# Substitutions in a minibinder directed at an RTX toxin-activating lysine-acyltransferase

A phenylalanine on the target's N-terminal helix presented its ring to the starting binder, within a largely helical site of mixed nonpolar and charged residues. The target was an RTX toxin-activating lysine-acyltransferase from Burkholderiaceae, or possibly one domain of it, and the binder was 70 residues long. All complexes were modeled, and the outcomes drawn from them are predictions rather than measurements.

Target sequence: MTTPTNTEQLARFAAEQAQRVIKKIPLLGPVSWLMMNNPSTRHAFFADLEWRVMPPLVLEQAKLYMKGEMPTAFVTWACLSEAVIERYMRPPFHLAPGDWKSGDQVFLIDLIAPYGGASEVLADLRQTALAGRVIHQVAPETSSSATVITV

Starting binder: SPLDFALRAMRLVFSPEEVKKVIEVLSGQSPESIYTLERLIEIVESTAYTDEDKEEIKRAARRAIRKLRQ

Co-folded model of the target and the binder:
Amino acid sequence: MTTPTNTEQLARFAAEQAQRVIKKIPLLGPVSWLMMNNPSTRHAFFADLEWRVMPPLVLEQAKLYMKGEMPTAFVTWACLSEAVIERYMRPPFHLAPGDWKSGDQVFLIDLIAPYGGASEVLADLRQTALAGRVIHQVAPETSSSATVITV
Amino acid sequence: SPLDFALRAMRLVFSPEEVKKVIEVLSGQSPESIYTLERLIEIVESTAYTDEDKEEIKRAARRAIRKLRQ
């Protein structure tokens, strides 16, 4: 049988989605270590991994930095549409599933470098994954307002 | 099940439109898909979708369940 049925297509889809996640699960150890040692992330809920960490890992819109076996930094970015940017700038300042790859404007989401080196991470991103791209960031001003900056 | 794992993986990155496409495929299967659609409704309640998108997805899944029960 050379043509897959609807059931076979669903099974292949399911296996593919499962593998995208399975490949990234081992990275949660290093990422969690960095988050624990970073004041702005150490009090995050475990459930926040679902909307904050797993999506960029699965989409390969993330980079983990190592010095030997020691994790040193973790950075994530999203590619946003104007509509998503407008929503993201309002409370709770979160990206929904599907938002991470909604458009062509690059936004830095998390940069976790508890031992320093944030500038070096950004320099590397500009030379590698985000070469030739303008990188934006949402900077909260109050609990209910934010502005867009260029990093 | 492999399909349950896939639904949980899907909730990480799929837009509401992509989820609705999966619902359409499930609604064209057999009455056993009702169980999977009920699982999808439960999974969507605990995701990062907006309240509006959660209701849109749940409405589509419930509609599919009703069609399968006919």

Each candidate was made from, and compared with, the working design, meaning the best one obtained up to that point.

## 1. V22L

V22, in the binder's second helix, lay against that phenylalanine, target F13. Leucine here was predicted to impair binding, and the valine was kept. L22 still touched F13, so the contacts did not explain the loss.

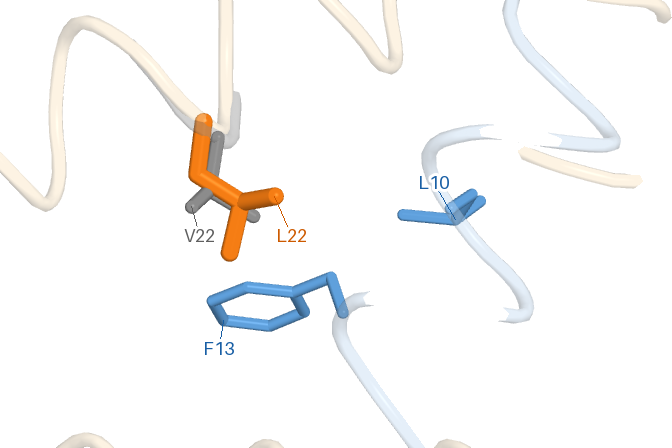
V22L near target L10 and F13, with the old side chain in gray, the new one in orange and target residues in blue. In every panel, a dashed line is a polar contact in that particular model; only those that persist from model to model count as bonds in the text.

## 2. L12I + S15V

L12, in the binder's first helix, rested on target E50 and M54, while loop residue S15 grazed target P97 and G98. The pair was predicted to impair binding severely and was dropped. No reliable complex emerged. Both substitutions added branching next to the backbone, which may have been hard to accommodate, but their effects could not be separated.

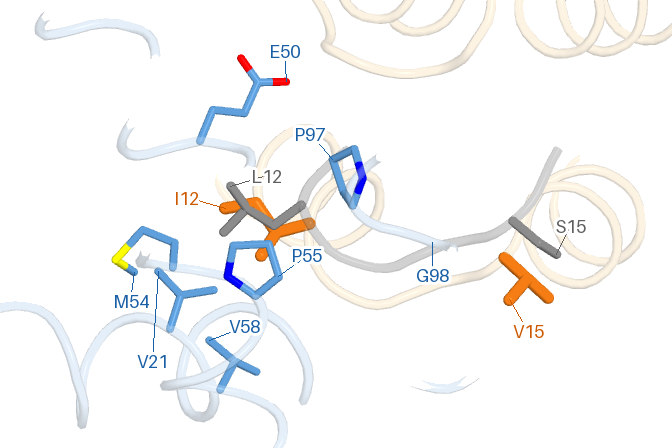
L12I + S15V with target E50, M54, P97 and G98.

## 3. F5V

The ring of F5, in the binder's first helix, covered target A18, V21 and I22. Valine was predicted to impair binding greatly and was rejected. It reached only A18, and binder A9, R11 and A48 lost their packing against target V21, E50 and W51, respectively. The short side chain probably left this hydrophobic patch underfilled, loosening the wider interface.

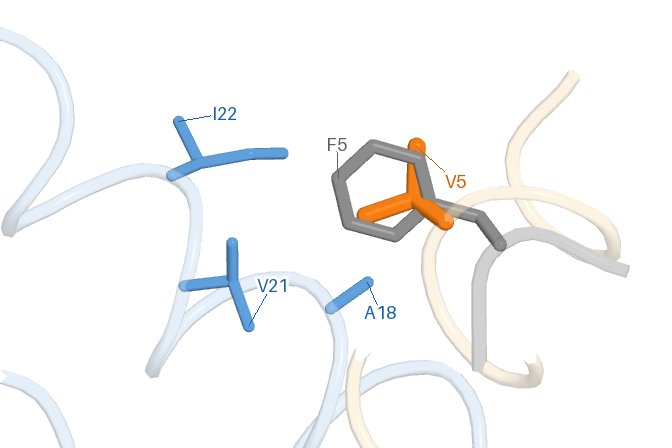
F5V with target A18, V21 and I22.

## 4. F5W

This candidate placed a larger aromatic residue at binder F5, over the same A18, V21 and I22 patch. It too was predicted to impair binding, though less than valine, so F5 stayed. Tryptophan kept target V21 and I22 and reached I25, but left A18. The patch appeared to favor an aromatic ring, with phenylalanine the closer fit.

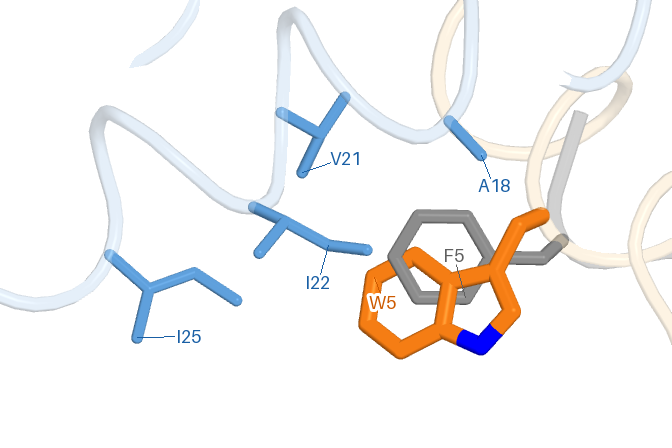
F5W with target A18, V21, I22 and I25.

## 5. S15K + A48L

Both binder residues lay in loops, S15 at the fringe of target P97 and G98, and A48 against target W51 and P97. The candidate was discarded, as it was predicted to impair binding sharply. Its placement on the target was uncertain. Either longer side chain could have crowded the surface around P97.

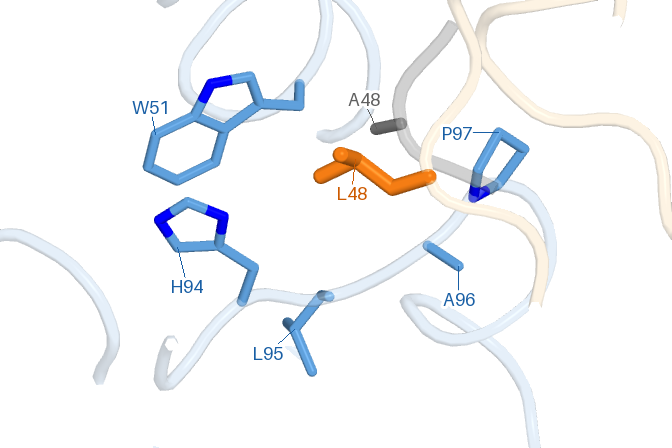
A48L with target W51, A96 and P97.

## 6. L3I + A9V

In the binder's first helix, L3 touched target L10, and A9 touched target Q17 and V21. Together the substitutions were predicted to impair binding, and neither was retained. Both new residues kept those partners, but binder F5 lost target I22. Extra bulk at position 9 may have nudged the helix away, although L3I could also have contributed.

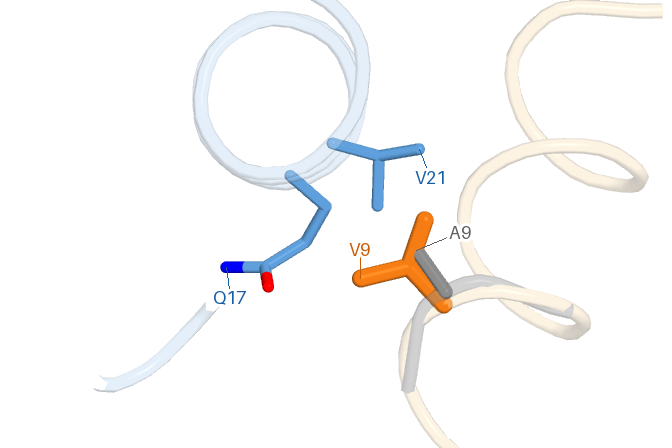
A9V with target Q17 and V21.

## 7. F14R + V22I

Binder F14, in the loop after the first helix, lay against target F13 and Q17, and binder V22 also met F13. This combination was predicted to impair binding strongly and was set aside. Modeling gave no dependable pose. Trading an aromatic contact for a positive charge near target R20 was a plausible cause, but V22I was not tested alone.

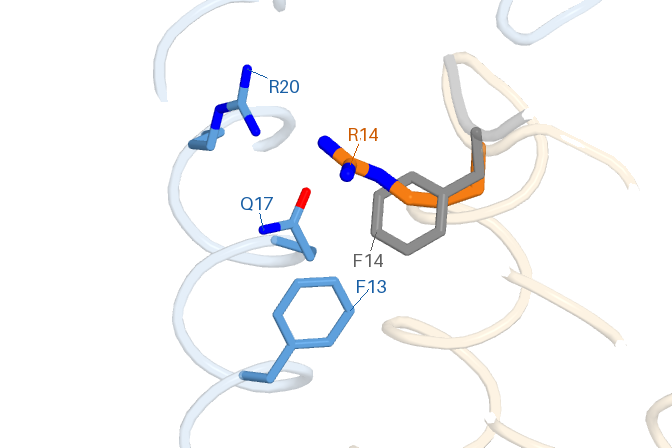
F14R with target F13, Q17 and R20.

## 8. L12W + V25M

Binder L12 contacted target E50 and M54, whereas V25, in the second helix, only brushed target L10. The substitutions were predicted to impair binding markedly and were not adopted.

W12 spread across target V21, E50, M54, P55 and V58 and hydrogen-bonded to the E50 backbone, while M25 found no stable partner. Binder Q29 and A48 gained hydrogen bonds, but binder V13 left target P55, V58 and L59 and met R20 instead. The indole may have displaced its neighbor, at a cost that the added contacts did not repay.

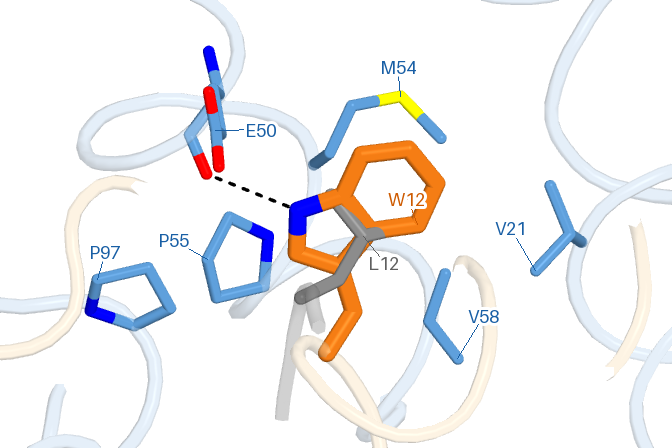
L12W with target V21, E50, M54, P55 and V58.

## 9. V13T + L26I

V13, at the end of the binder's first helix, sat against target P55, V58 and L59 and shared a backbone hydrogen bond with target G98. L26, in the second helix, made only glancing contact with target L10. The pair was predicted to improve binding, and this candidate became the working design.

T13 kept the nonpolar contacts and hydrogen-bonded to target R20, although the G98 bond was no longer seen. I26 settled against target L10. Binder L3 and M10 gained contact with target F13, and the backbone of binder V25 bonded to target N6. Threonine has nearly the shape of valine but carries a hydroxyl, which may suit a hydrophobic pocket edged by arginine. Closer packing along the target's N-terminal helix may have mattered as much, and neither substitution was tested alone.

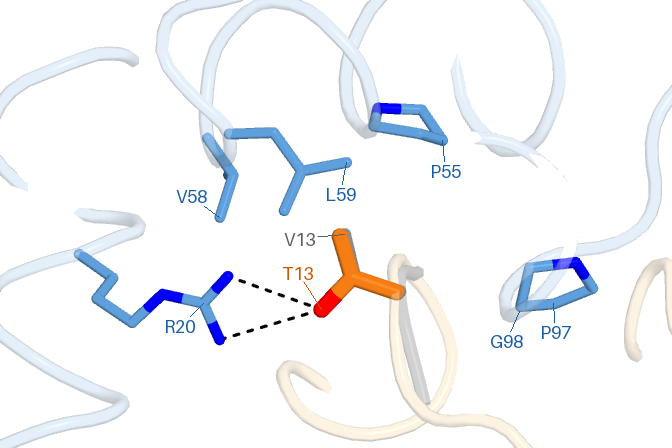
V13T with target R20, P55, V58 and L59.

## 10. A9Q

Binder A9 faced target Q17 and V21. Glutamine was predicted to impair binding substantially, so the alanine remained. Q9 touched only V21, while binder F5 lost target V21 and I22 and binder I26 lost target L10. As with the earlier valine, a larger residue here coincided with poorer seating of F5, suggesting little room between the helices.

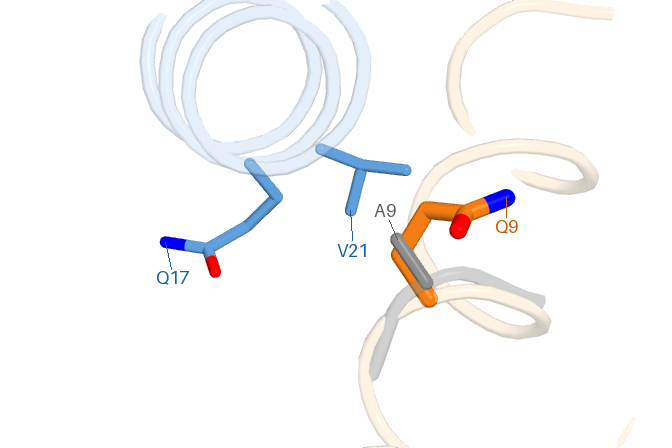
A9Q with target Q17 and V21.

## 11. K21A

K21, in the binder's second helix, had no persistent contact with the target. Alanine was predicted to leave binding essentially unchanged and was not carried forward. It also stayed clear of the target, which probably accounted for the tolerance. Elsewhere, binder Q29 gained target L10 and binder A9 lost target Q17.

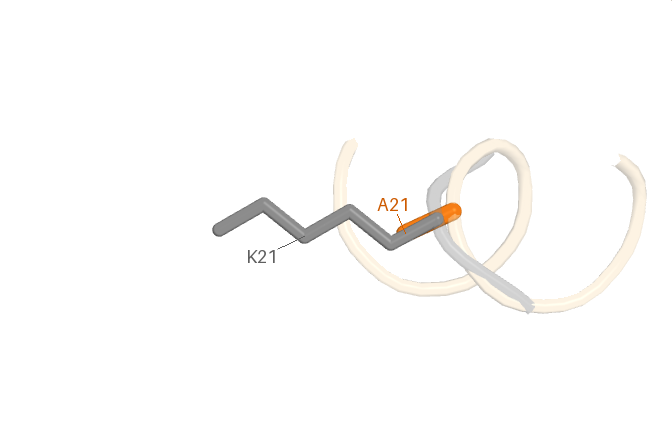
K21A, with no target residue close enough to be drawn.

## 12. A6E + L12M

In the working design, A6 of the first helix nestled among target F13, A14 and Q17, and binder L12 still met target E50 and M54. The double substitution was predicted to impair binding heavily and was abandoned. No trustworthy pose was obtained. A charged glutamate would probably fit poorly in the confined space of A6, though a contribution from L12M could not be excluded.

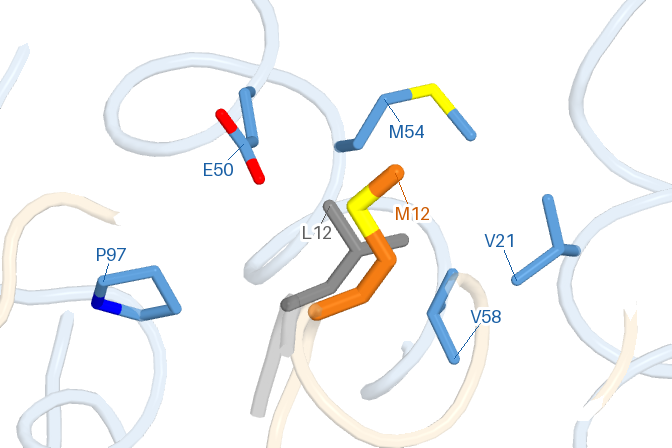
L12M with target E50, M54 and V58.

## 13. A6S

Here binder A6, with its contacts to target F13, A14 and Q17, was changed alone. Serine was predicted to impair binding and was not kept. It touched only A14, forming a hydrogen bond to that residue's backbone. Binder Q29 gained hydrogen bonds to target N6 and T7, but binder L3 lost target F13, and binder V25 lost its N6 bond and its contact with target Q9. The position seemed to favor a small nonpolar group over a hydrogen-bonding one.

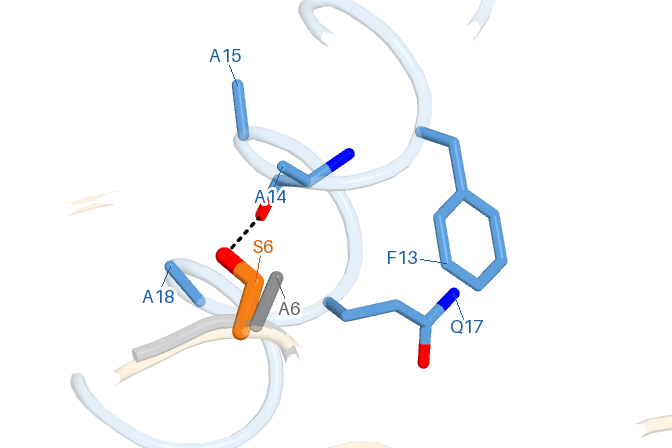
A6S with target F13, A14 and Q17.

## 14. F5A + L12Q

Binder F5 covered target A18, V21 and I22, and binder L12 lay on target E50 and M54. Replacing both was predicted to impair binding profoundly, and the working design stood. The candidate had no well-defined position on the target. Given the result for F5V, removing the ring may have been enough, leaving the effect of L12Q uncertain.

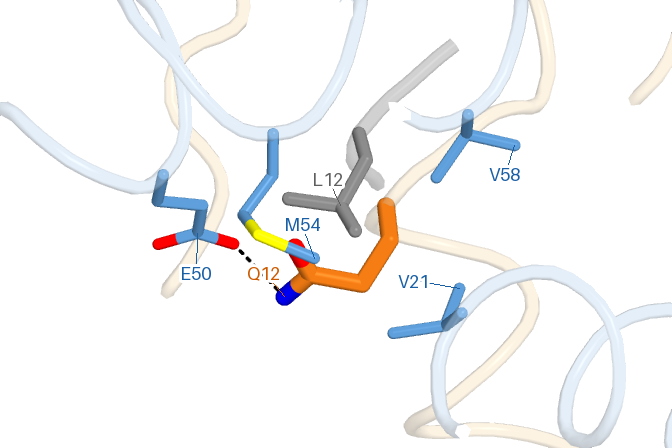
L12Q with target V21, E50, M54 and V58.

## 15. P2R + L12D

P2, at the start of the binder's first helix, lightly touched target A14, while binder L12 contacted target E50 and M54. This candidate was predicted to impair binding drastically and was rejected. It yielded no credible complex. Aspartate would bring a negative charge near E50 and remove nonpolar surface from M54, a likely penalty, although the role of P2R was unresolved.

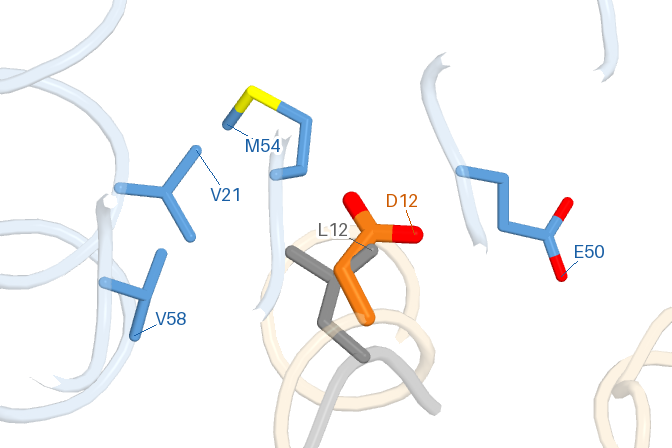
L12D laid onto the working design's pose, with target E50, M54 and V58.

## 16. T47S

Binder loop residue T47 skimmed target E50. Serine was predicted to improve binding and entered the working design. S47 remained just as peripheral, and the only contact gained was between binder Q29 and target L10. That contact had also appeared with K21A, without benefit, so the contacts left the improvement unexplained.

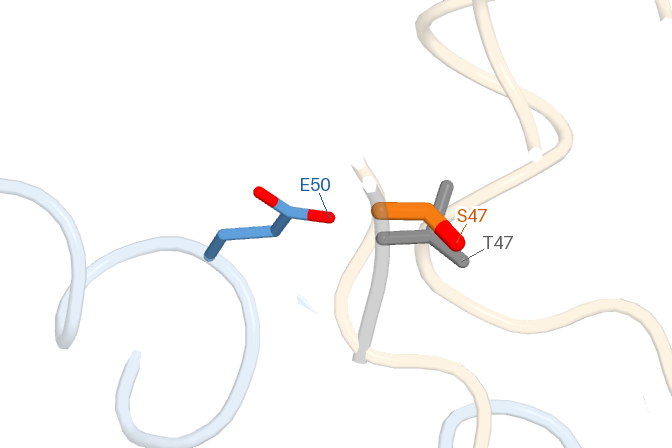
T47S beside target E50.

## The final design

The best design carried V13T + L26I + T47S. It was predicted to improve binding greatly over the starting binder, and its interface was modeled with confidence.

Final binder: SPLDFALRAMRLTFSPEEVKKVIEVISGQSPESIYTLERLIEIVESSAYTDEDKEEIKRAARRAIRKLRQ

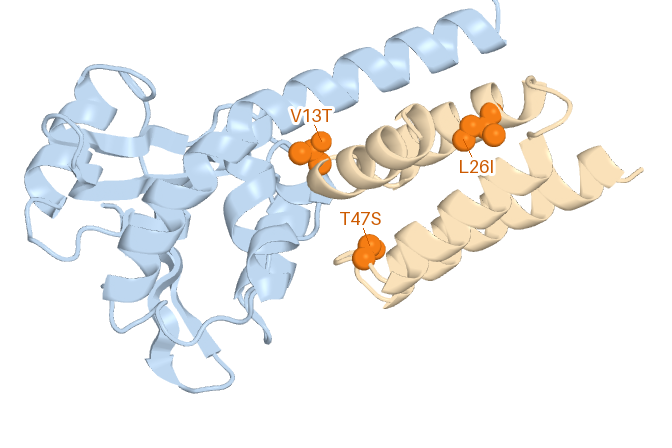
The final complex, with the target in pale blue, the binder in pale orange and the side chains that differ from the start as orange spheres.

## What the target wants from a binder

The predictions favored a close fit along the target's N-terminal helix. The clearest preferences were phenylalanine at binder position 5, covering target A18, V21 and I22, and alanine at positions 6 and 9, where the helices met. Target F13 was surrounded by nonpolar binder residues, including L3, M10, F14 and V22, with valine preferred to leucine at 22. Binder V25 and I26 covered target L10.

Across the site, the favored design placed L12 on target E50 and M54. Every replacement of this leucine fared much worse, though always alongside a second substitution. Binder T13 filled the pocket of target P55, V58 and L59 while bonding to R20, and was favored together with I26. Binder A48 and Y49 met target W51 and P97, respectively, and serine was preferred at 47. Salt bridges joined binder R11 to target E50 and binder E18 to target K101, but were not tested.

The predictions argued against shrinking or enlarging binder F5 and against larger or polar residues at positions 6 and 9. Less directly, they disfavored charge at 12 or 14 and added bulk at 12, 15 or 48. New contacts and hydrogen bonds brought no predicted benefit in the candidates that gave up existing hydrophobic packing for them.